The target is the bacterial 30S ribosomal protein S5, or a portion of it.

Target sequence: MAHIEKQAGELQEKLIAVNRVSKTVKGGRIFSFTALTVVGDGNGRVGFGYGKAREVPAAIQKAMEKARRNMINVALNNGTLQHPV

Starting nanobody, numbered sequentially along the chain: QVQLQESGGGLVQAGGSLRLSCAKSGRTDGLEFMGWFRQAPGKEREFVAAIKWSDGSTNYADSVKGRFTILRDKGMNTAYLQMNSLEPEDTAVYYCAALVTDESSGNQSAFWGQGTQVTVSS

Co-folded model of the target and the binder:
Amino acid sequence: MAHIEKQAGELQEKLIAVNRVSKTVKGGRIFSFTALTVVGDGNGRVGFGYGKAREVPAAIQKAMEKARRNMINVALNNGTLQHPV
Amino acid sequence: QVQLQESGGGLVQAGGSLRLSCAKSGRTDGLEFMGWFRQAPGKEREFVAAIKWSDGSTNYADSVKGRFTILRDKGMNTAYLQMNSLEPEDTAVYYCAALVTDESSGNQSAFWGQGTQVTVSS
């Protein structure tokens, strides 16, 4: 079992929520899981991700991957005060 | 593209209340979540609350449960954060965020507002 420690300035990954969702279909209910996650670099960049899967670990993994991908799109808000040409 | 505009920040005394708004413009399909994050001086940006756009289910950071409520108005494409019983440690710039899935590609993208300052004095 790997020991994992968070470091300042490195990516920090947090699980916000896991929820079971159900869908009524002909034969009963189908269950799946959703996960909502956040990833940050400690330097003002953050990613926010949402994943669905039939199993909790997979839902979390999908959400983390999406959060990481979203954070690489650095917020352009630093330039939002610029007036359009 | 998606644009997010926050409003409603300000200065309030401890124990007070504020209500933040985040209006979303641009494409209207594929919205999965809207939510709020905050960043206090010297700290990393942290999750506050999110609401699933389709069914209104909510998630909160433990530090704000029972004090903050996230709401949505689907007709106005606007999320609200009602903040009650504010404490000095709630002082931060609050950022609205949205998660959108492009139905044609399946890609999920995050969009962020410019932030609104909330200052809670003791």
């Amino acid at each position: 079992m790997a020991h994992i420690e968070k470091q300042a300035g490195e990516l920090q990954e947090k699980l916000i929520a896991v929820n079971r969702v159900s869908k009524t279909v002909k034969g009963g209910r189908i269950f799946s899981f959703t996960a909502l996650t956040v990833v940050g670099d400690g330097n003002g960049r953050v990613g926010f991700g949402y994943g669905k899967a039939r199993e909790v670990p997979a839902a979390i993994q999908k959400a983390m991957e999406k959060a990481r991908r979203n954070m690489i799109n650095v917020a352009l808000n630093n330039g939002t005060l610029q007036h359009p040409v | 593209q998606v644009q997010l505009q926050e409003s409603g920040g300000g200065l309030v005394q401890a124990g007070g209340s504020l209500r933040l708004s985040c209006a979303k413009s641009g494409r209207t399909d594929g919205l999965e979540f809207m939510g709020w994050f905050r960043q206090a001086p010297g700290k990393e940006r942290e999750f506050v609350a999110a609401i699933k756009w389709s069914d209104g289910s909510t998630n909160y950071a433990d530090s704000v449960k029972g004090r903050f409520t996230i709401l949505r108005d689907k007709g106005m494409n606007t999320a609200y954060l009602q903040m009650n019983s504010l404490e000095p440690e709630d002082t931060a710039v609050y950022y609205c965020a949205a998660l959108v899935t492009d139905e044609s590609s399946g890609n999920q993208s995050a969009f962020w507002g410019q932030g609104t300052q909330v200052t809670v004095s003791s």

All structures and binding effects here are computed rather than measured, and may be mistaken.

## Design 1

Combining Phe33→Asn, Ala50→Val and Ser109→Gly likely disfavors complex formation. In the starting binder, Phe33 of CDR1 rests against target Phe48 and Tyr50, while Ala50 of CDR2 and Ser109 of CDR3 only graze the target. The variant has no reliable pose. Losing an aromatic ring beside aromatic partners is a plausible cause, though the replacements cannot be separated.

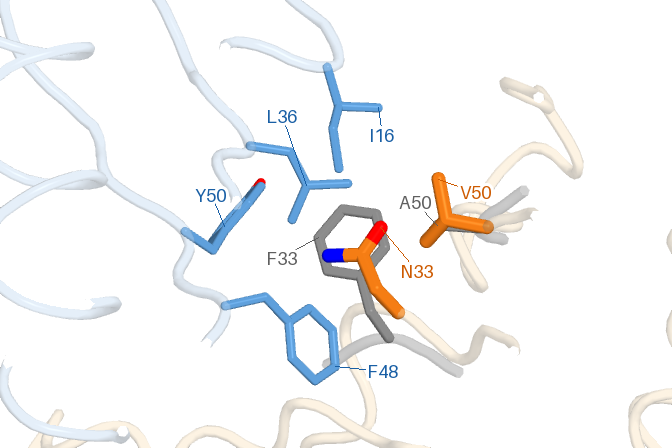
Phe33→Asn and Ala50→Val near target Leu36, Phe48 and Tyr50, with old side chains gray, new ones orange and target residues blue. The close-ups each come from a single predicted structure, whose polar contacts are dashed; the discussion ignores those that don't recur across predictions.

## Design 2

Glu32→Asp, Gln108→Pro and Ser109→Thr, applied to the starting binder, yield a predicted looser binder. Glu32 and Ser109 are marginal, but Gln108 of CDR3 hydrogen-bonds to the backbone of target Tyr50 and lies against Tyr50 and Lys66. Proline cannot donate a hydrogen bond and restricts the loop, which may be why no dependable pose emerges.

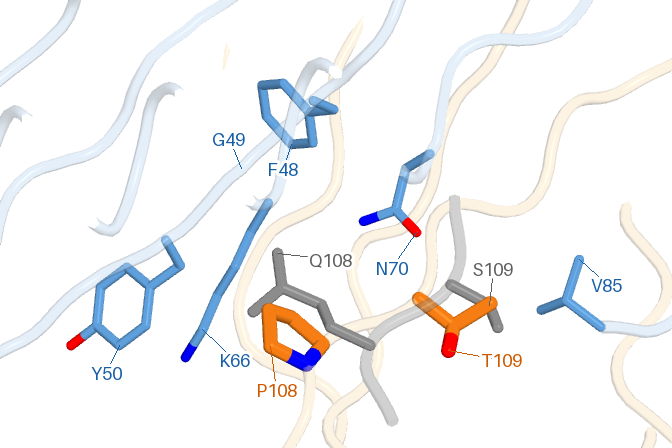
Gln108→Pro and Ser109→Thr near target Tyr50, Lys66 and Asn70.

## Design 3

Consider Phe33→Met with Ala110→Gln. The pair is predicted to help binding, and this becomes the working design. Ala110 of CDR3 touches only target Asn70. Gln110 hydrogen-bonds to the backbone of target Val46, Phe48 and Asn70, and packs against Phe48, Asn70 and Val74.

The pose shifts: Met33 meets target Leu36 and Tyr50, and binder Lys52 gains packing on Tyr50. An amide satisfying backbone groups is an attractive explanation, but neither replacement is tested alone.

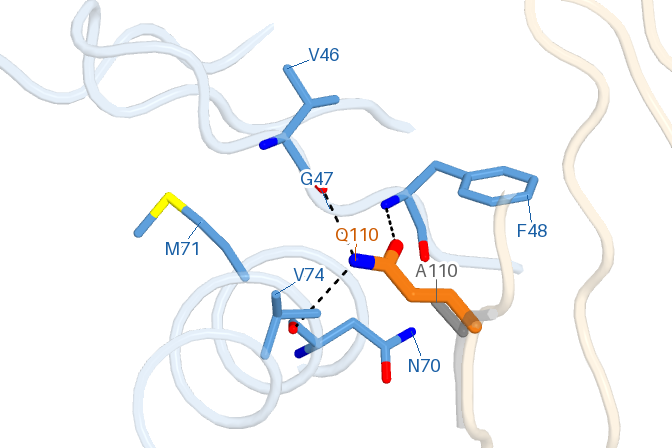
Ala110→Gln among target Val46, Phe48, Asn70 and Val74.

## Design 4

If the working design receives Ala98→Trp, Gln108→Ile and Gln110→Trp, it is expected to bind much less strongly. Ala98 of CDR3 only brushes target Phe48, whereas both glutamines bond to the target backbone. The variant removes their amides and adds considerable bulk. It cannot be placed with confidence, so crowding and lost hydrogen bonds remain conjectures.

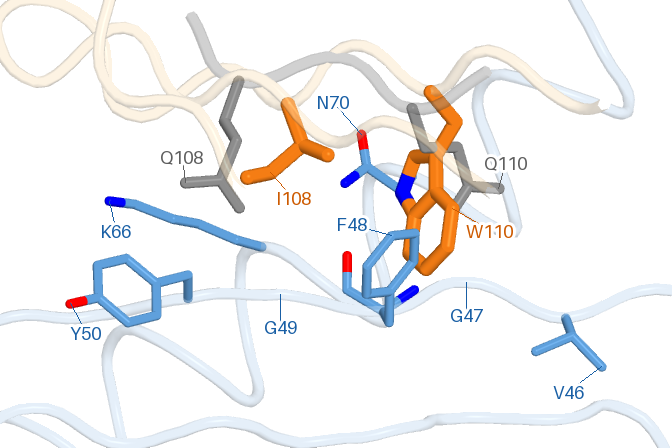
Gln110→Trp and Gln108→Ile laid onto the earlier pose, near target Phe48, Tyr50 and Asn70.

## Design 5

Leu99→Tyr with Gln110→His likely disfavors complex formation strongly. Leu99 of CDR3 lies over target Phe48, Gly49 and Tyr50, and Gln110 reaches the backbone nearby. No trustworthy pose remains. Rigid rings may fit poorly where leucine and glutamine sit close against the target strand.

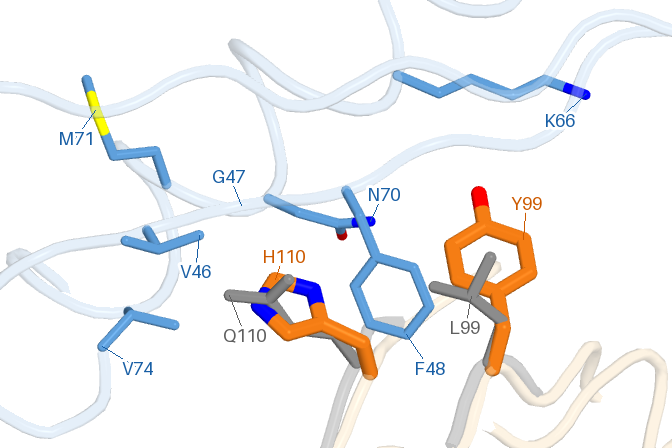
Gln110→His and Leu99→Tyr laid onto the earlier pose, near target Phe48, Lys66 and Asn70.

## Design 6

Ala50→Leu, applied alone, yields a binder predicted to be about equivalent to the working design. Alanine scarcely reaches target Leu36, while leucine packs against both Leu36 and Phe48. However, binder Phe47 loses target Leu36, and binder Asn59 trades target Ala17 for Ile16. The gains and losses may cancel. The working design keeps Ala50.

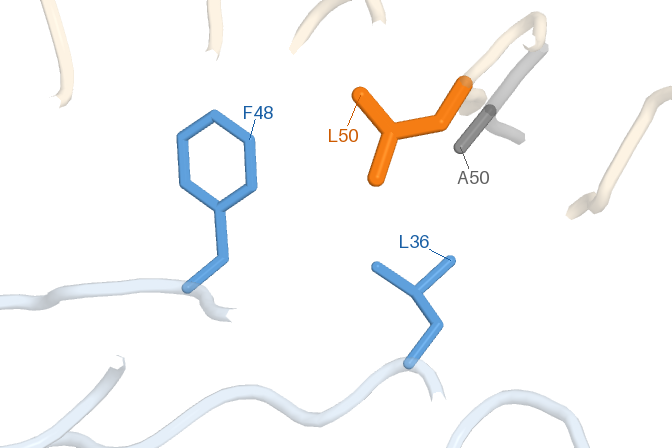
Ala50→Leu beside target Leu36 and Phe48.

## Design 7

Next come Ala50→Asp, Leu99→Lys and Gln108→Asp. Together they are predicted to hurt binding badly, and the model finds no convincing pose. Positions 50 and 99 face the hydrophobic patch around target Leu36 and Phe48, where charges would be costly to bury. Aspartate also lacks the reach and amide that Gln108 brings to target Tyr50.

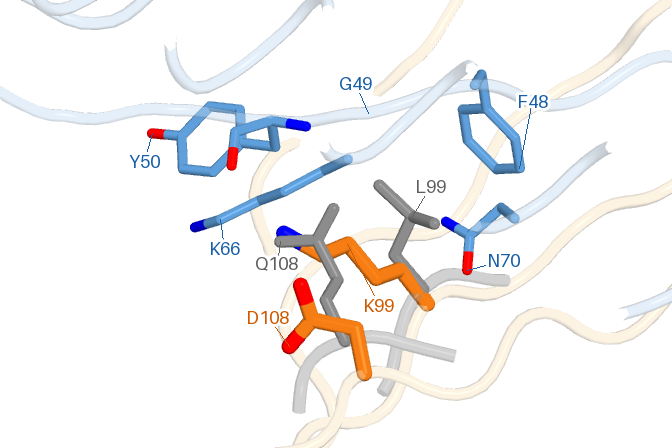
Gln108→Asp and Leu99→Lys laid onto the earlier pose, near target Phe48, Tyr50 and Lys66.

## Design 8

With Leu99→Met and Asn107→Asp, the binder is expected to bind less strongly. Met99 keeps leucine's contacts with target Phe48 and Tyr50 but loses Gly49. Asn107 of CDR3 just reaches target Arg69, and Asp107 makes no lasting contact, so the opposite charges form no steady salt bridge. Either replacement could account for the decline.

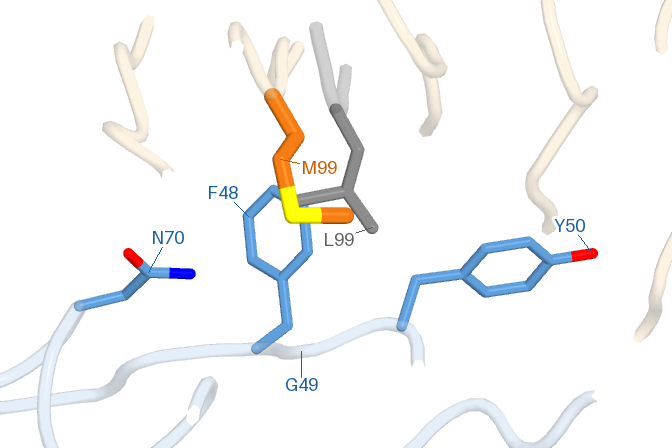
Leu99→Met over target Phe48, Gly49 and Tyr50.

## Design 9

The combination of Met33→Phe, Ala50→Leu and Asn59→Phe likely favors complex formation, and it becomes the working design. Phe33 keeps methionine's partners, target Leu36 and Tyr50, and Leu50 extends to target Leu36 and Phe48. In CDR2, Phe59 gives up asparagine's hydrogen bond to target Asn19, retains Ala17 and adds Leu36.

The pose shifts, with binder Phe47 losing its packing on target Leu36 and binder Lys52 its packing on Tyr50. The new side chains all meet target Leu36, suggesting better hydrophobic burial. Leu50 alone is neutral in design 6, so the gain probably depends on one or both phenylalanines.

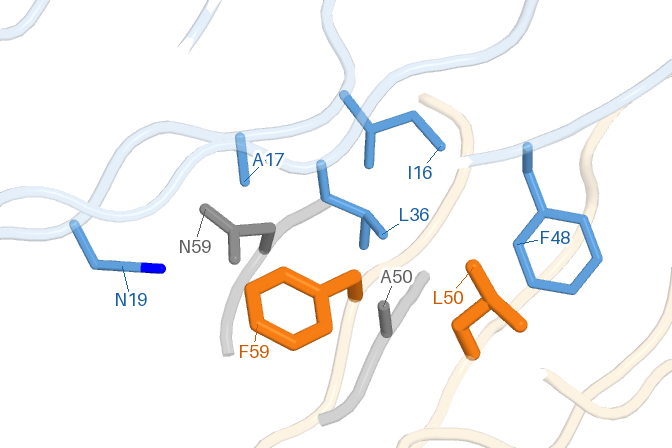
Asn59→Phe and Ala50→Leu near target Ala17, Asn19, Leu36 and Phe48.

## Design 10

Phe33→Tyr, Leu99→Ala and Gln110→Arg, applied together, yield a far looser binder in the prediction, with no well-defined pose. Tyrosine adds a hydroxyl to the ring facing target Leu36 and Tyr50. Alanine shrinks the side chain covering target Phe48 and Gly49, and arginine puts a long, charged group in place of a backbone-binding amide. Any of these could contribute.

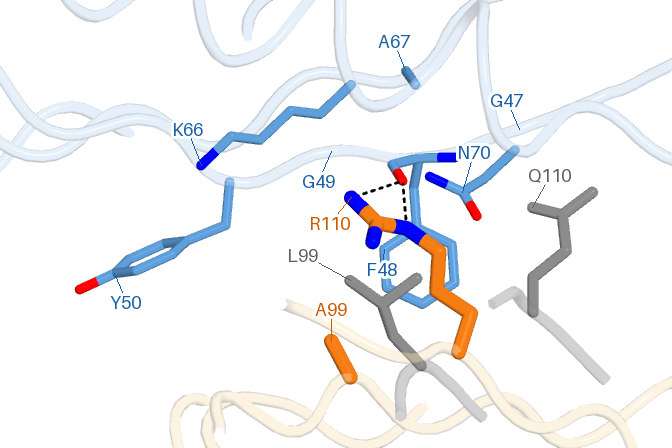
Gln110→Arg and Leu99→Ala near target Phe48, Gly49 and Asn70.

## Design 11

Now take Gln110→Asn alone. It is predicted to help binding and is carried into the working design. Asn110 keeps the hydrogen bond to the backbone of target Phe48 and the packing on Phe48 and Asn70, but drops glutamine's backbone bonds to Val46 and Asn70. The contacts alone do not explain the gain. A shorter amide may fit with less strain, or lose less freedom on binding.

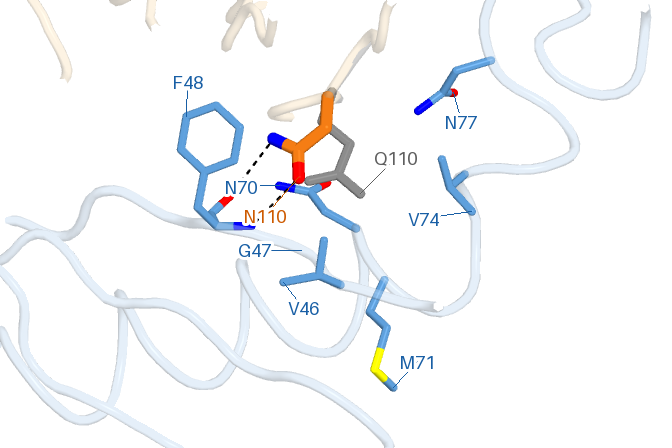
Gln110→Asn near target Val46, Phe48 and Asn70.

## Design 12

If the working design takes Leu99→Met and Phe111→Asn, it is expected to bind about as strongly. Met99 covers target Phe48, Gly49 and Tyr50 just as leucine does, and position 111 of CDR3 has no stable contact in either form. Methionine thus seems tolerable here, which cautions against blaming it alone for design 8. Neither replacement is kept.

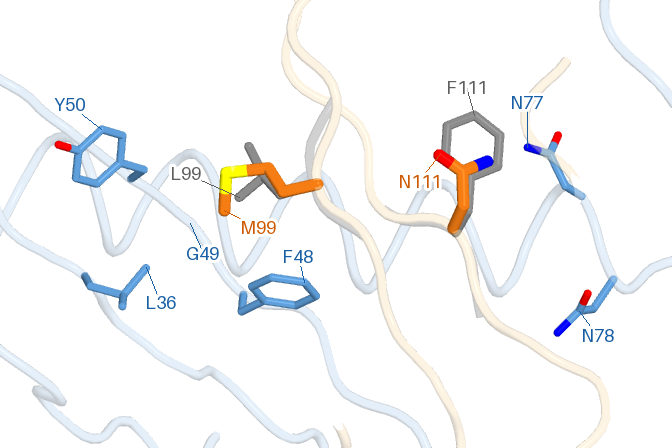
Leu99→Met and Phe111→Asn with target Phe48, Tyr50, Asn77 and Asn78.

## Design 13

Asn110→Asp likely disfavors complex formation by a wide margin. The modelled contacts are unchanged: a hydrogen bond to the backbone of target Phe48, and packing on Phe48 and Asn70. Since the side chains are nearly the same shape, charge is the probable cause. A carboxylate is expensive to strip of water and, unlike an amide, cannot donate to a backbone carbonyl.

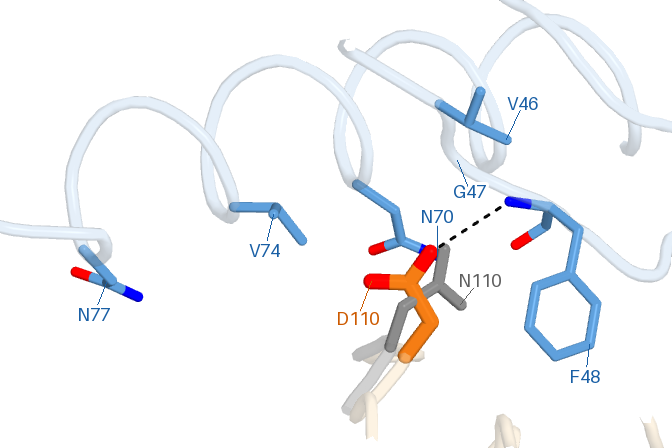
Asn110→Asp beside target Phe48 and Asn70.

## Design 14

Phe111→Arg, applied to the working design, yields a predicted equivalent binder. Phenylalanine has no persistent target contact, and arginine only skims target Asn77 and Asn78. Together with design 12, this suggests that position 111 lies outside the important surface. Phe111 stays.

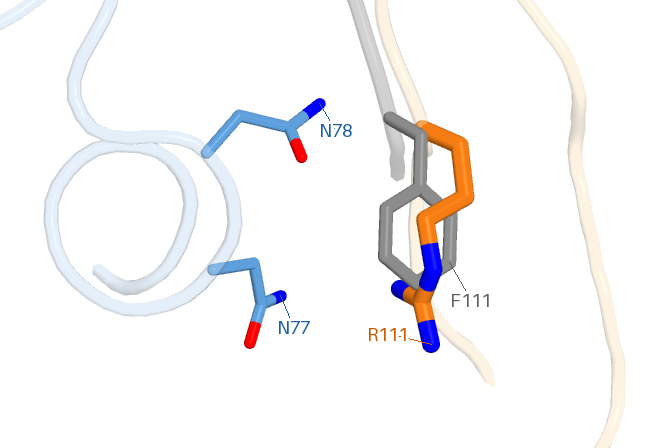
Phe111→Arg near target Asn77 and Asn78.

## Design 15

Consider Asn110→Leu. It is predicted to hurt binding, though less than aspartate does. Leucine packs against target Gly47, Phe48 and Asn70 but loses the backbone hydrogen bond, and framework Trp112 of the binder loses contact with target Phe48. Hydrophobic packing apparently cannot make up for a neutral amide here.

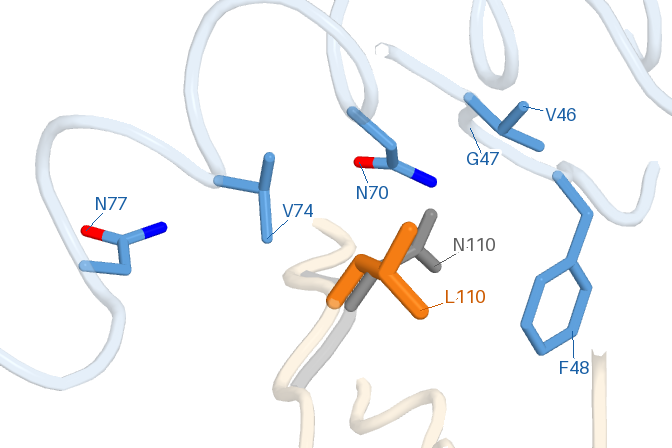
Asn110→Leu against target Gly47, Phe48 and Asn70.

## Design 16

Given Leu50→Phe, Lys52→Met and Leu99→Phe, the binder is expected to bind far less strongly. Phe50 retains target Leu36 but loses Phe48. Met52, in CDR2, replaces lysine's hydrogen bond to target Tyr50 with packing. Phe99 keeps target Phe48 and Gly49 but exchanges Tyr50 for Lys66.

The pose shifts. Binder Gln108 leaves target Tyr50 and bonds to Lys66, binder Phe59 moves from target Leu36 to Asn19, and binder Phe33 gains target Phe48. The larger rings may displace the binder, and the new contacts seem a poor exchange for the hydrogen bonds to Tyr50.

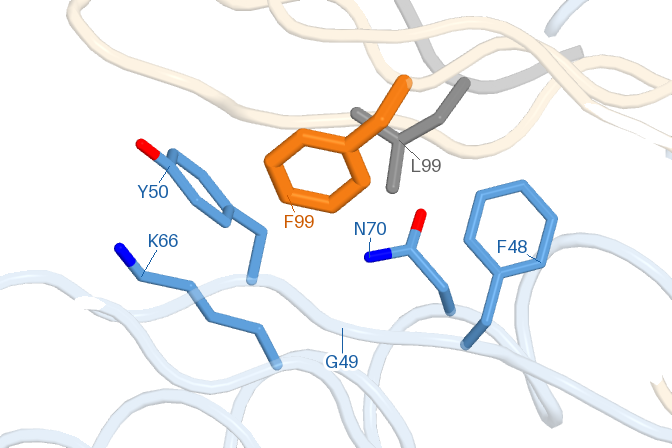
Leu99→Phe near target Phe48, Gly49, Tyr50 and Lys66.

## Design 17

Phe33→Ile, Gln108→Ile and Asn110→Trp together likely disfavor complex formation severely, and no credible pose is found. The variant removes the ring against target Leu36 and Tyr50, along with the amides that bond to the backbone of target Tyr50 and Phe48. It shares Ile108 and Trp110 with design 4, which casts suspicion on that pair without isolating either.

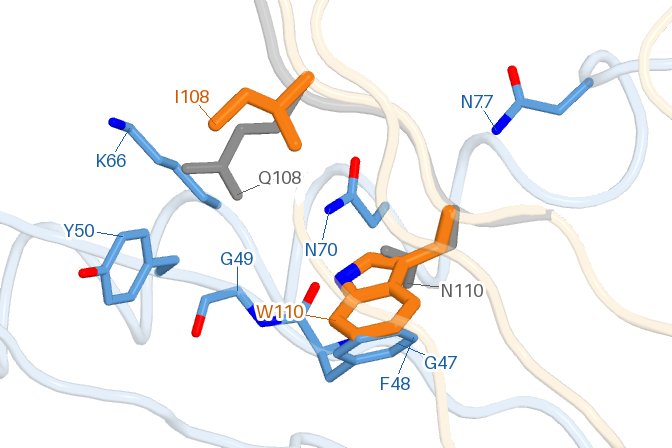
Asn110→Trp and Gln108→Ile laid onto the earlier pose, near target Phe48, Tyr50 and Asn70.

## Design 18

Phe33→Thr, applied alone, yields a predicted looser binder. Phenylalanine packs against target Leu36 and Tyr50, whereas threonine makes only glancing contact with Leu36 and Phe48. Binder Lys52 also loses its hydrogen bond to target Tyr50. A large nonpolar side chain at 33 probably both fills this space and supports the neighboring bond.

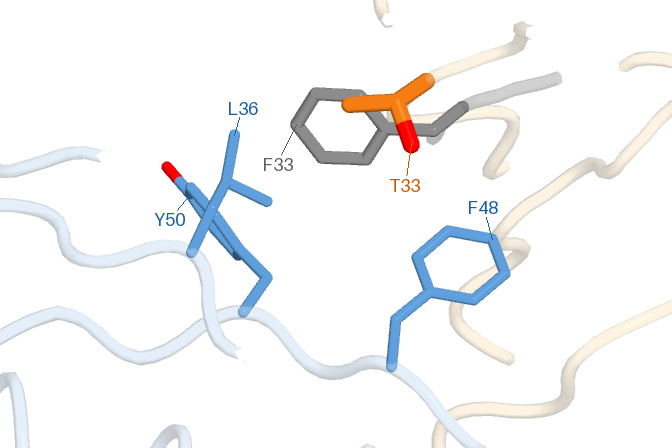
Phe33→Thr near target Leu36, Phe48 and Tyr50.

## Design 19

Now consider Leu50→Asn. It is predicted to hurt binding. Asparagine still meets target Leu36 but no longer Phe48, and binder Phe59 loses Leu36 as well. A polar amide with no hydrogen-bond partner on the target probably loosens this hydrophobic cluster, so Leu50 stays.

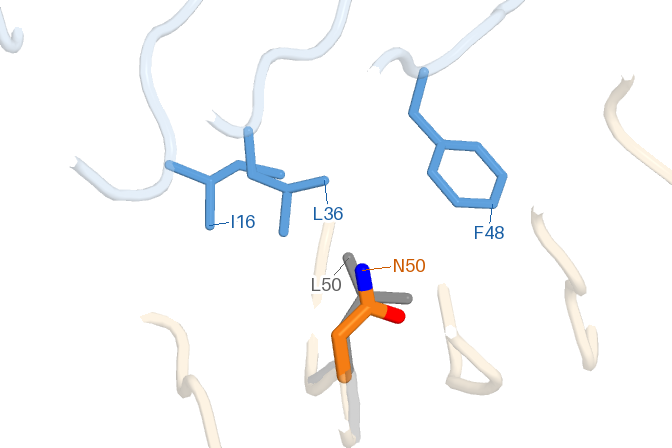
Leu50→Asn near target Ile16, Leu36 and Phe48.

## What the predictions favor

The best design overall is design 11, predicted to bind far better than the start and with a confidently modelled interface. Its net replacements are Ala50→Leu, Asn59→Phe and Ala110→Asn.

Final sequence: QVQLQESGGGLVQAGGSLRLSCAKSGRTDGLEFMGWFRQAPGKEREFVALIKWSDGSTFYADSVKGRFTILRDKGMNTAYLQMNSLEPEDTAVYYCAALVTDESSGNQSNFWGQGTQVTVSS

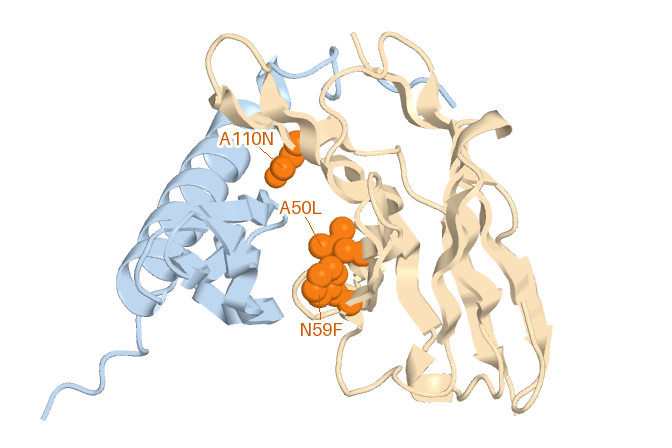
The whole final complex, with the target pale blue, the binder pale orange and side chains that differ from the start as orange spheres.

The predictions favor hydrophobic coverage of the target's strands around Leu36, Phe48 and Tyr50. Binder Phe33, Leu50 and Phe59 gather around target Leu36, while Leu99 covers target Phe48, Gly49 and Tyr50, with methionine a possible substitute. Framework Phe37, Phe47 and Trp112, never varied, extend the coverage to target Ile16, Val38, Val46 and Val74.

They also favor specific hydrogen bonds. Position 110 does best with a short, neutral amide that reaches the backbone of target Phe48. Gln108 bonds to the backbone of target Tyr50, and Lys52 bonds to that residue too. Both seem worth keeping, although they are only ever replaced in combination. Position 111 tolerates varied chemistry.

The clearest things to avoid are aspartate at 110, then leucine at 110, threonine at 33 and asparagine at 50. Aromatic rings or charges at 50 and 99, and bulky residues at 110, are also suspect, though that evidence comes only from combined replacements.